# Designing a minibinder for an AsnC/Lrp ligand binding domain

The target is an AsnC/Lrp ligand binding domain-containing transcription regulator from Thermococci.

Target sequence: MPLGIYILKTVPGKEKEVQKKLLEEFEFDEAYVVTGQFDIIAKIFVPLTRRGFEELKERIAELEGVKEVKYLEAIV

Starting binder: SPEASRRILERAERIIEAAAGSEEELERLLNANNRAFEELVRRYPGSPFMAAADRVFFSIYVMIKRALRKLSQ

Predicted structure:
Amino acid sequence: MPLGIYILKTVPGKEKEVQKKLLEEFEFDEAYVVTGQFDIIAKIFVPLTRRGFEELKERIAELEGVKEVKYLEAIV
Amino acid sequence: SPEASRRILERAERIIEAAAGSEEELERLLNANNRAFEELVRRYPGSPFMAAADRVFFSIYVMIKRALRKLSQ
Repeated sequence: MPLGIYILKTVPGKEKEVQKKLLEEFEFDEAYVVTGQFDIIAKIFVPLTRRGFEELKERIAELEGVKEVKYLEAIV
Repeated sequence: SPEASRRILERAERIIEAAAGSEEELERLLNANNRAFEELVRRYPGSPFMAAADRVFFSIYVMIKRALRKLSQ
């Protein structure tokens, strides 16, 4: 099953709220609040095309508290 | 079409709701959804209507995963 990896920058203080939305609204399999250059790394195993993963990125970018989101294509 | 997609999702919602009490049936539906998508991609590679297909299959995926999560609570 295809794997999507997303990294996010959030509004400071919104990290846990955004994490919860990824897990519960989008049914992500994993979402971690992290330190460093970005605030969340998240993984979803779902049947999408590459275009589908890009569209999902756009939907995540529209969430309140999300400043930036990047889709990382897994190259096994 | 948008109307066809809406009808598909409405039917899927009813099927999933009927299966909501059974982890086994929900897992069967999840696997069937994934296999149907994989077959569609194989049959119509690069088709422009795949954007609509992505949205439909993802919505169904979310419905099933949500039902599975509710059962585990």

Every structure and outcome here is a computed prediction, not a measurement.

## The binder's second and third helices

Round 1 changes F to L at position 37, in the binder's helix 2. The starting design, our first reference, cannot be placed reliably on the target, so none of its residues has known contacts. Predicted binding is reduced. The variant has no dependable placement either, leaving the drop unexplained.

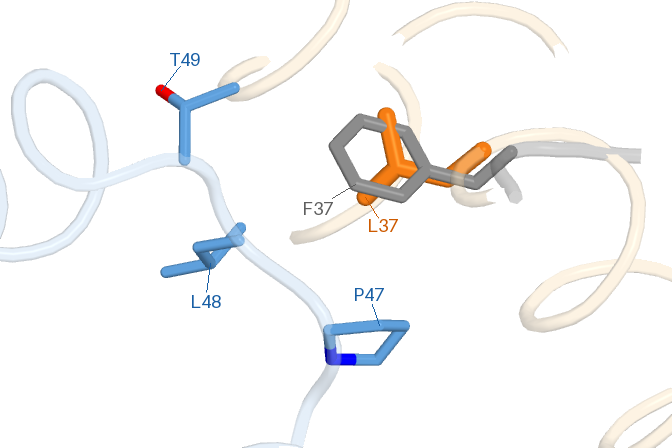
F to L at binder position 37 near target P47, L48 and T49, with the old side chain gray, the new one orange and the target's residues blue. Dashes in these pictures mark polar contacts in a single prediction; the text counts only contacts that most of the models share.

Round 2 changes R to K at positions 55 and 66, both in helix 3. Computed binding goes down. Both mutations keep the positive charge, and neither they nor their effects can be told apart by any reliable contact.

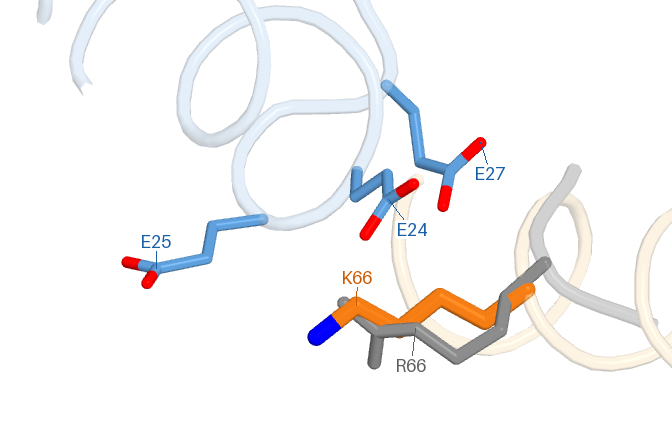
R to K at binder position 66, with target E24, E25 and E27.

Round 3 pairs V to F at position 41, in helix 2, with R to F at position 55. Predicted affinity falls, and the added aromatic rings leave the binding mode unresolved.

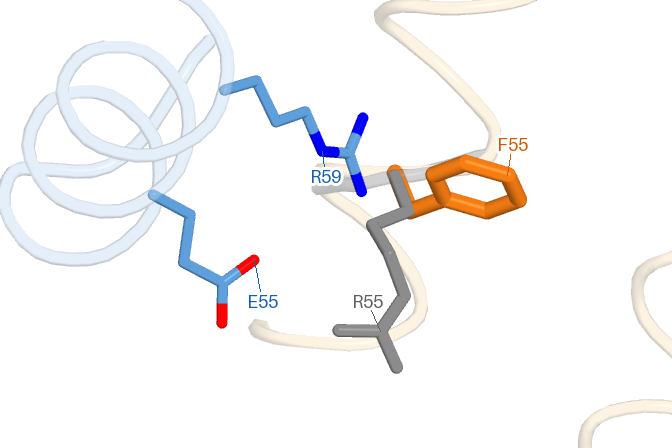
R to F at binder position 55, with target E55 and R59.

Round 4 tries R to N at position 55 alone, trading a long, charged side chain for a short, neutral one. The predicted effect is negative, with no trustworthy contacts to show why.

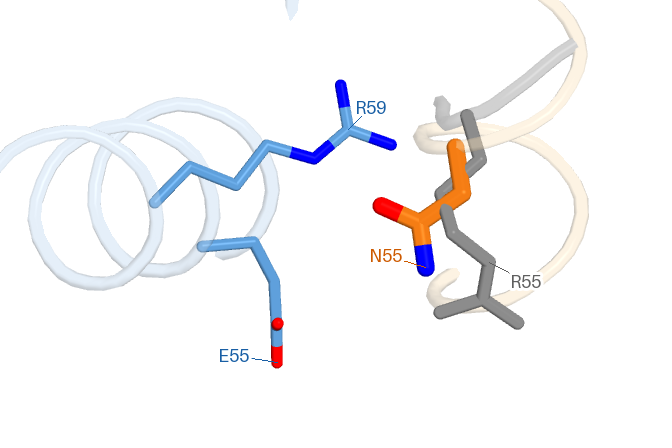
R to N at binder position 55, with target E55 and R59.

Round 5 combines Y to N at position 61 with R to H at position 66, both in helix 3. Predicted binding is weaker. The complex remains uncertain, and either mutation could be responsible.

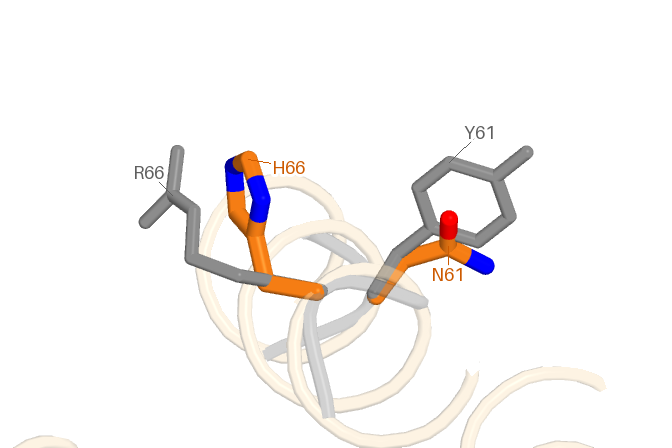
Y to N at binder position 61 and R to H at position 66, with the old binder overlaid on the new pose and no target residue near enough to draw.

## Along helix 3

Round 6 changes Y to L at position 61, replacing a hydroxyl-bearing ring with a branched, nonpolar side chain. Computed binding goes down. Making this position more hydrophobic is not enough by itself to settle the binder on the target.

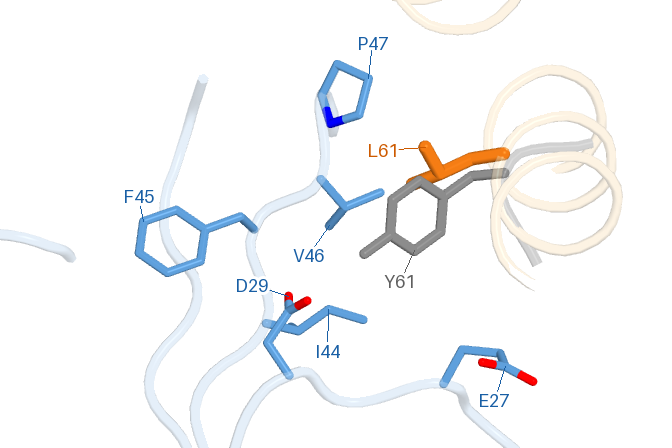
Y to L at binder position 61, with target E27, D29 and I44 through P47.

Round 7 makes a conservative swap near the end of the helix, R to K at position 69. Predicted affinity falls although the charge is preserved, and no reliable geometry explains it.

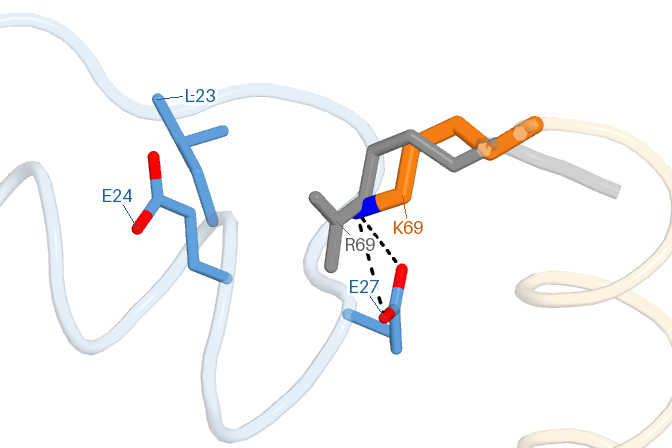
R to K at binder position 69, with target L23, E24 and E27.

Round 8 brings D to E at position 54 together with F to V at position 58, lengthening an acid and removing a ring. Predicted binding is reduced. The pair gives no verdict on either mutation alone.

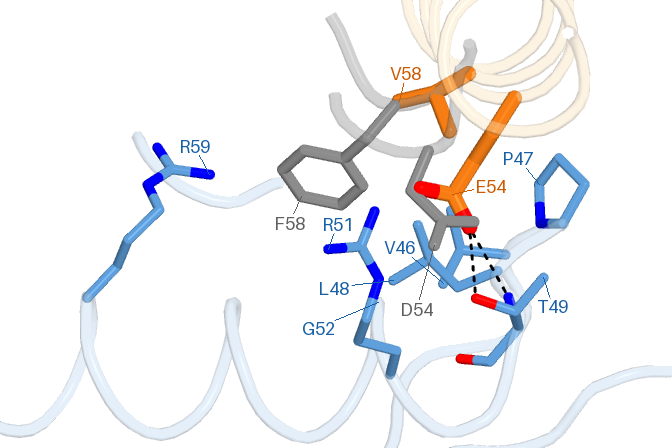
D to E at binder position 54 and F to V at position 58, with target V46 through T49, R51, G52 and R59.

In round 9, the mutations are M to Y at position 50, early in helix 3, and F to I at position 58. Their joint predicted effect is negative, and the binder's position stays in doubt.

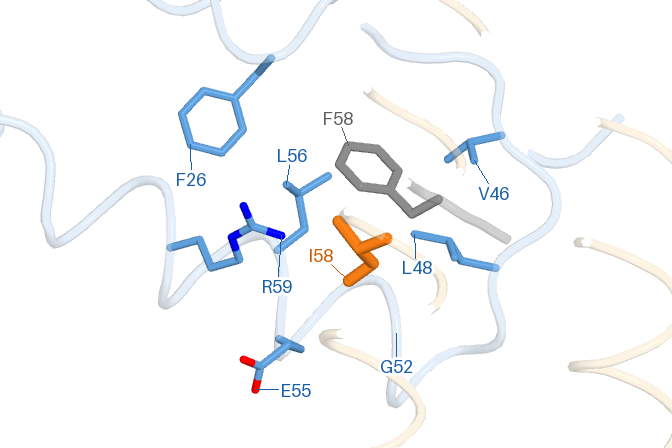
F to I at binder position 58, with target residues including F26, V46, L48 and L56.

Round 10 removes a positive charge with R to L at position 69. Predicted binding is weaker, again without a credible interface to interpret.

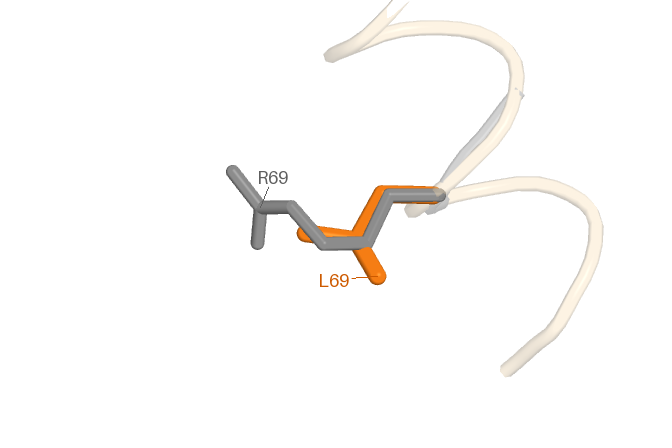
R to L at binder position 69, with the old binder overlaid on the new pose and no target residue within drawing range.

Round 11 cuts a ring back to a methyl group, F to A at position 58. Computed binding goes down. Valine, isoleucine and alanine have now all appeared here in designs that fare worse, hinting that bulk matters, though only alanine is tested alone.

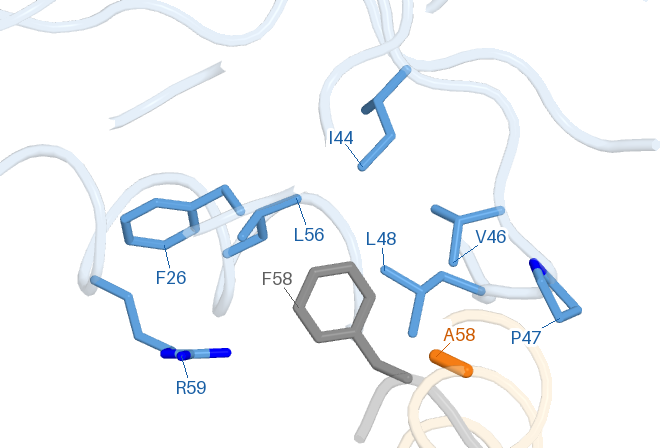
F to A at binder position 58, with target residues including F26, I44, V46, L48 and L56.

Round 12 introduces a small polar residue, R to S at position 69. Predicted affinity falls, and the placement stays uncertain. Charge alone cannot account for the results here, since lysine also trails arginine.

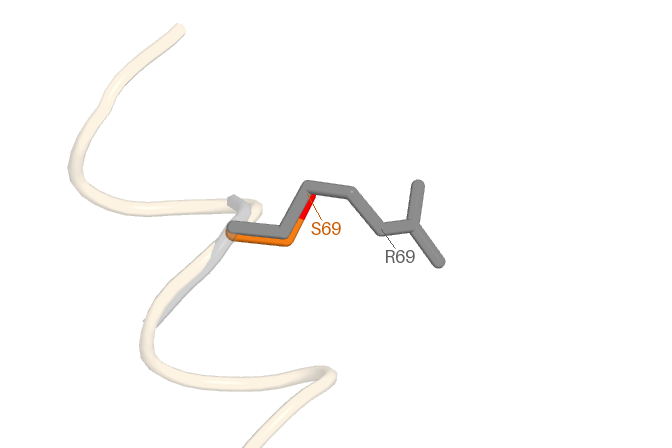
R to S at binder position 69, with the old binder overlaid on the new pose and no target residue close enough to show.

## Helix 3 and the loop before it

Round 13 changes P to A at position 48, in the binder's loop between helices 2 and 3. Predicted binding is reduced. Losing proline may loosen the loop, but no reliable complex supports that guess.

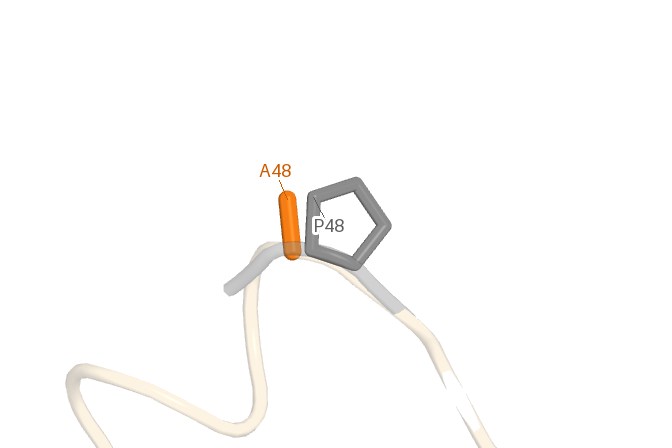
P to A at binder position 48, with no target residue near enough to draw.

Round 14 couples R to I at position 55 with K to R at position 65, both in helix 3. The predicted effect is negative, and no dependable contacts separate the two mutations. The starting design is still the reference.

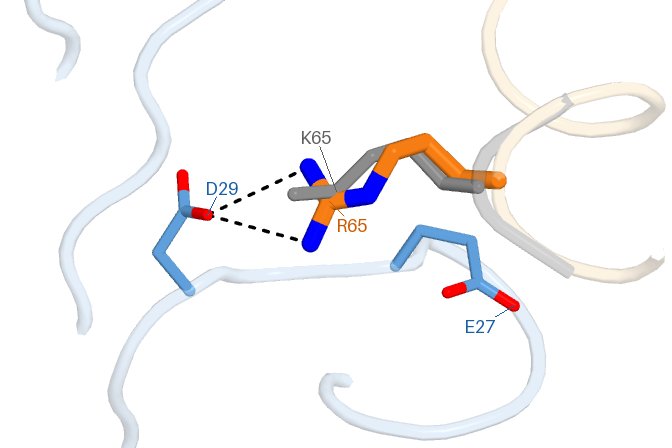
K to R at binder position 65, with target E27 and D29.

Round 15 changes Y to F at position 61, removing the hydroxyl from a residue with no established partners. Predicted binding is much stronger, and this design becomes the reference. The binder now has a well-defined position, with F61 resting against target V46.

A likely reason is that this nonpolar surface suits a ring but offers the tyrosine hydroxyl no hydrogen bond to replace those it makes with water. Leucine also lacks the hydroxyl, yet lowers predicted binding in round 6, so the ring's size or flat shape probably matters too.

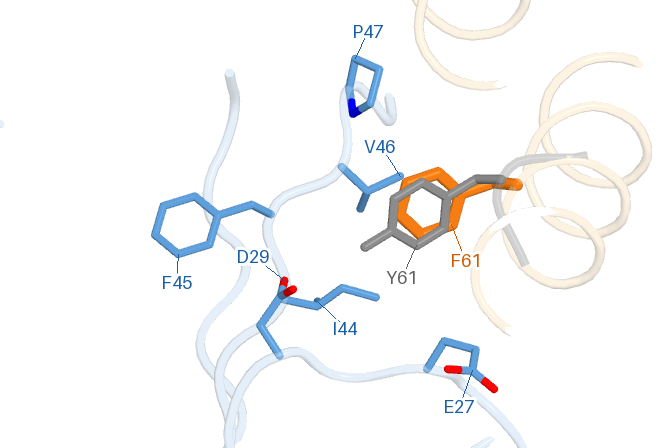
Y to F at binder position 61, with target E27, D29 and I44 through P47.

## Around the target's P47

Round 16 combines E to M at position 38, in helix 2, with F to H at position 57, in helix 3. In the reference, E38 lies against target P47, while F57 touches target V46, P47 and L48. Predicted binding is improved, and both mutations carry forward.

M38 still meets P47. H57 gives up V46 and L48 but stays against P47 and forms a hydrogen bond to its backbone. Methionine plausibly suits the nonpolar proline ring better than an acid does, and histidine can donate a hydrogen bond to a carbonyl, which phenylalanine cannot. Neither mutation is tested alone, so the credit cannot be divided.

Other contacts shift too. Binder N34 reaches target M1, and binder F37 and D54 reach target L48, while binder V41 leaves target T49. D54 loses its salt bridge to target R51 but also escapes the like charge of target E55.

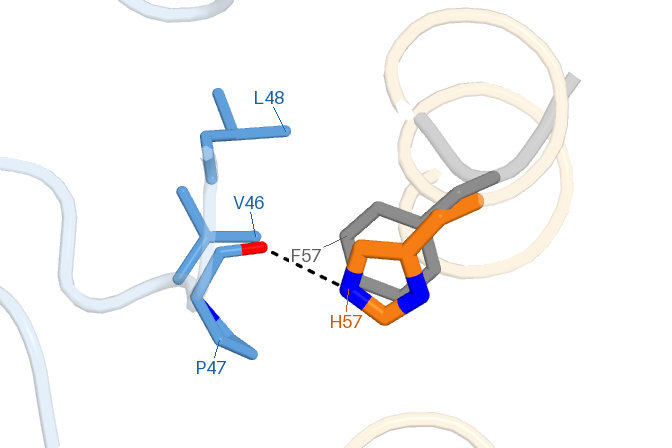
F to H at binder position 57, with target V46, P47 and L48.

## From the target's L48 to R59

Round 17 changes D to E at position 54. The aspartate sits against target L48, T49 and G52, hydrogen bonding to the backbone of T49 and G52 and to the T49 side chain. Predicted affinity rises, making this the new reference.

Glutamate keeps the same partners, so its own contacts do not explain the gain. Its extra methylene may let the binder sit more comfortably: binder V41 regains target T49, while binder F37 leaves target L48. The same mutation is part of the drop in round 8, but there it comes with valine at 58 and a different background.

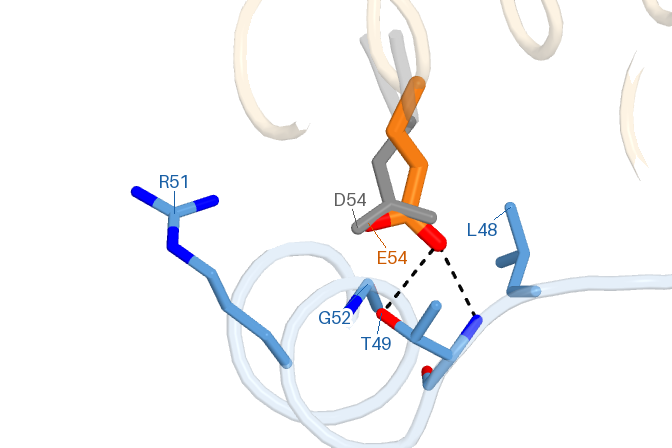
D to E at binder position 54, with target L48, T49, R51 and G52.

Round 18 reverses that charge with E to K at position 54, where the glutamate holds the hydrogen bonds to target T49 and G52. Computed binding goes down sharply, and the reference keeps E54.

The variant can no longer be placed with confidence. Aspartate and glutamate can both accept hydrogen bonds from backbone NH groups, whereas lysine's side chain only donates them. It may also be repelled by target R50 and R51.

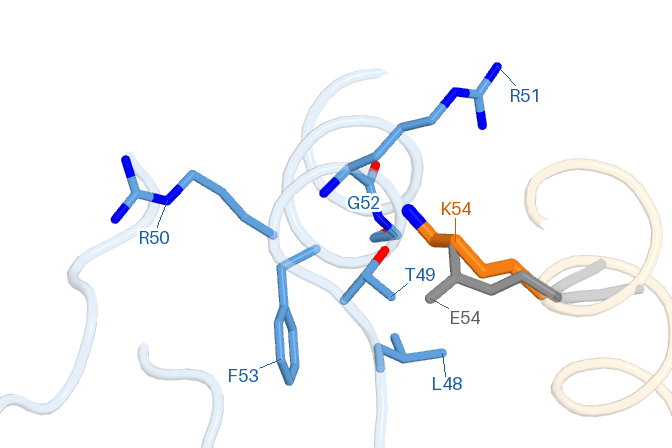
E to K at binder position 54, with the variant overlaid on the earlier design's pose and target L48 through F53 drawn.

Round 19 changes R to Y at position 55. The arginine lies along target E55 and forms a salt bridge with it, but also sits near the like charge of target R51. Predicted binding is weaker, so R55 stays.

The tyrosine only grazes target R59. Losing the salt bridge and packing with target E55 probably costs more than relieving the repulsion gains. Earlier replacements here also come with lower predicted binding, though without reliable structures, and the one that keeps the charge is paired with another mutation.

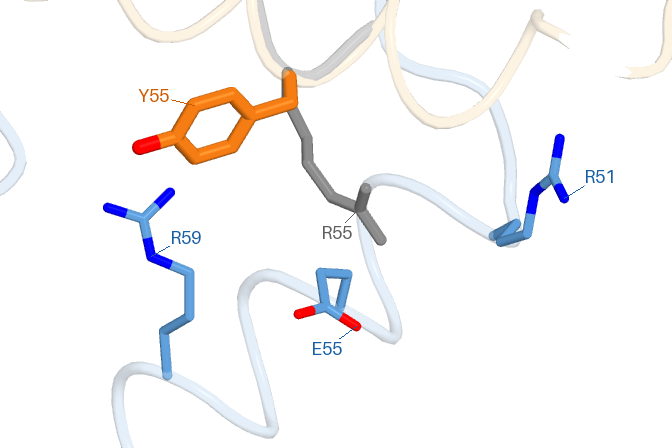
R to Y at binder position 55, with target R51, E55 and R59.

## What this target wants

The best design overall comes from round 17, with far stronger predicted binding than the start and a confidently modelled interface. It carries M38, E54, H57 and F61.

Final binder: SPEASRRILERAERIIEAAAGSEEELERLLNANNRAFMELVRRYPGSPFMAAAERVHFSIFVMIKRALRKLSQ

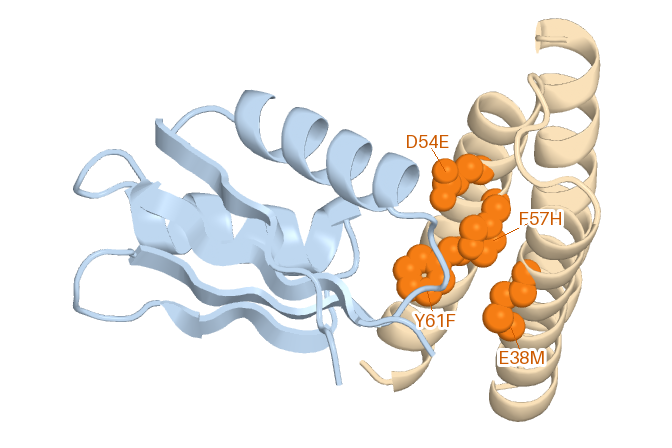
The whole final complex, with the target pale blue, the binder pale orange and the side chains that differ from the start as orange spheres.

The predictions favor a nonpolar, aromatic center on helix 3. Binder F61 covers target I44 and V46, and binder F58 meets target F26, I44, V46, L48 and L56. Beside them, binder N34, F37, M38 and H57 surround target P47, and binder V41 touches target T49. Nonpolar methionine at 38 and a hydrogen bond donor at 57 are favored as a pair.

Polar contacts flank this center. At one end, the predictions favor an acid at binder position 54, preferably glutamate, to hold target T49 and G52, with arginine at 55 facing target E55. At the other, binder K65 forms a salt bridge with target D29, and binder R66 and R69 do so with target E27.

The clearest things to avoid in these models are lysine at 54, tyrosine at 55, and tyrosine or leucine at 61. Shrinking F58 or replacing the basic residues at 65, 66 and 69 also looks unfavorable, but that evidence is less certain, since it comes from designs with no settled binding mode, often with two mutations at once.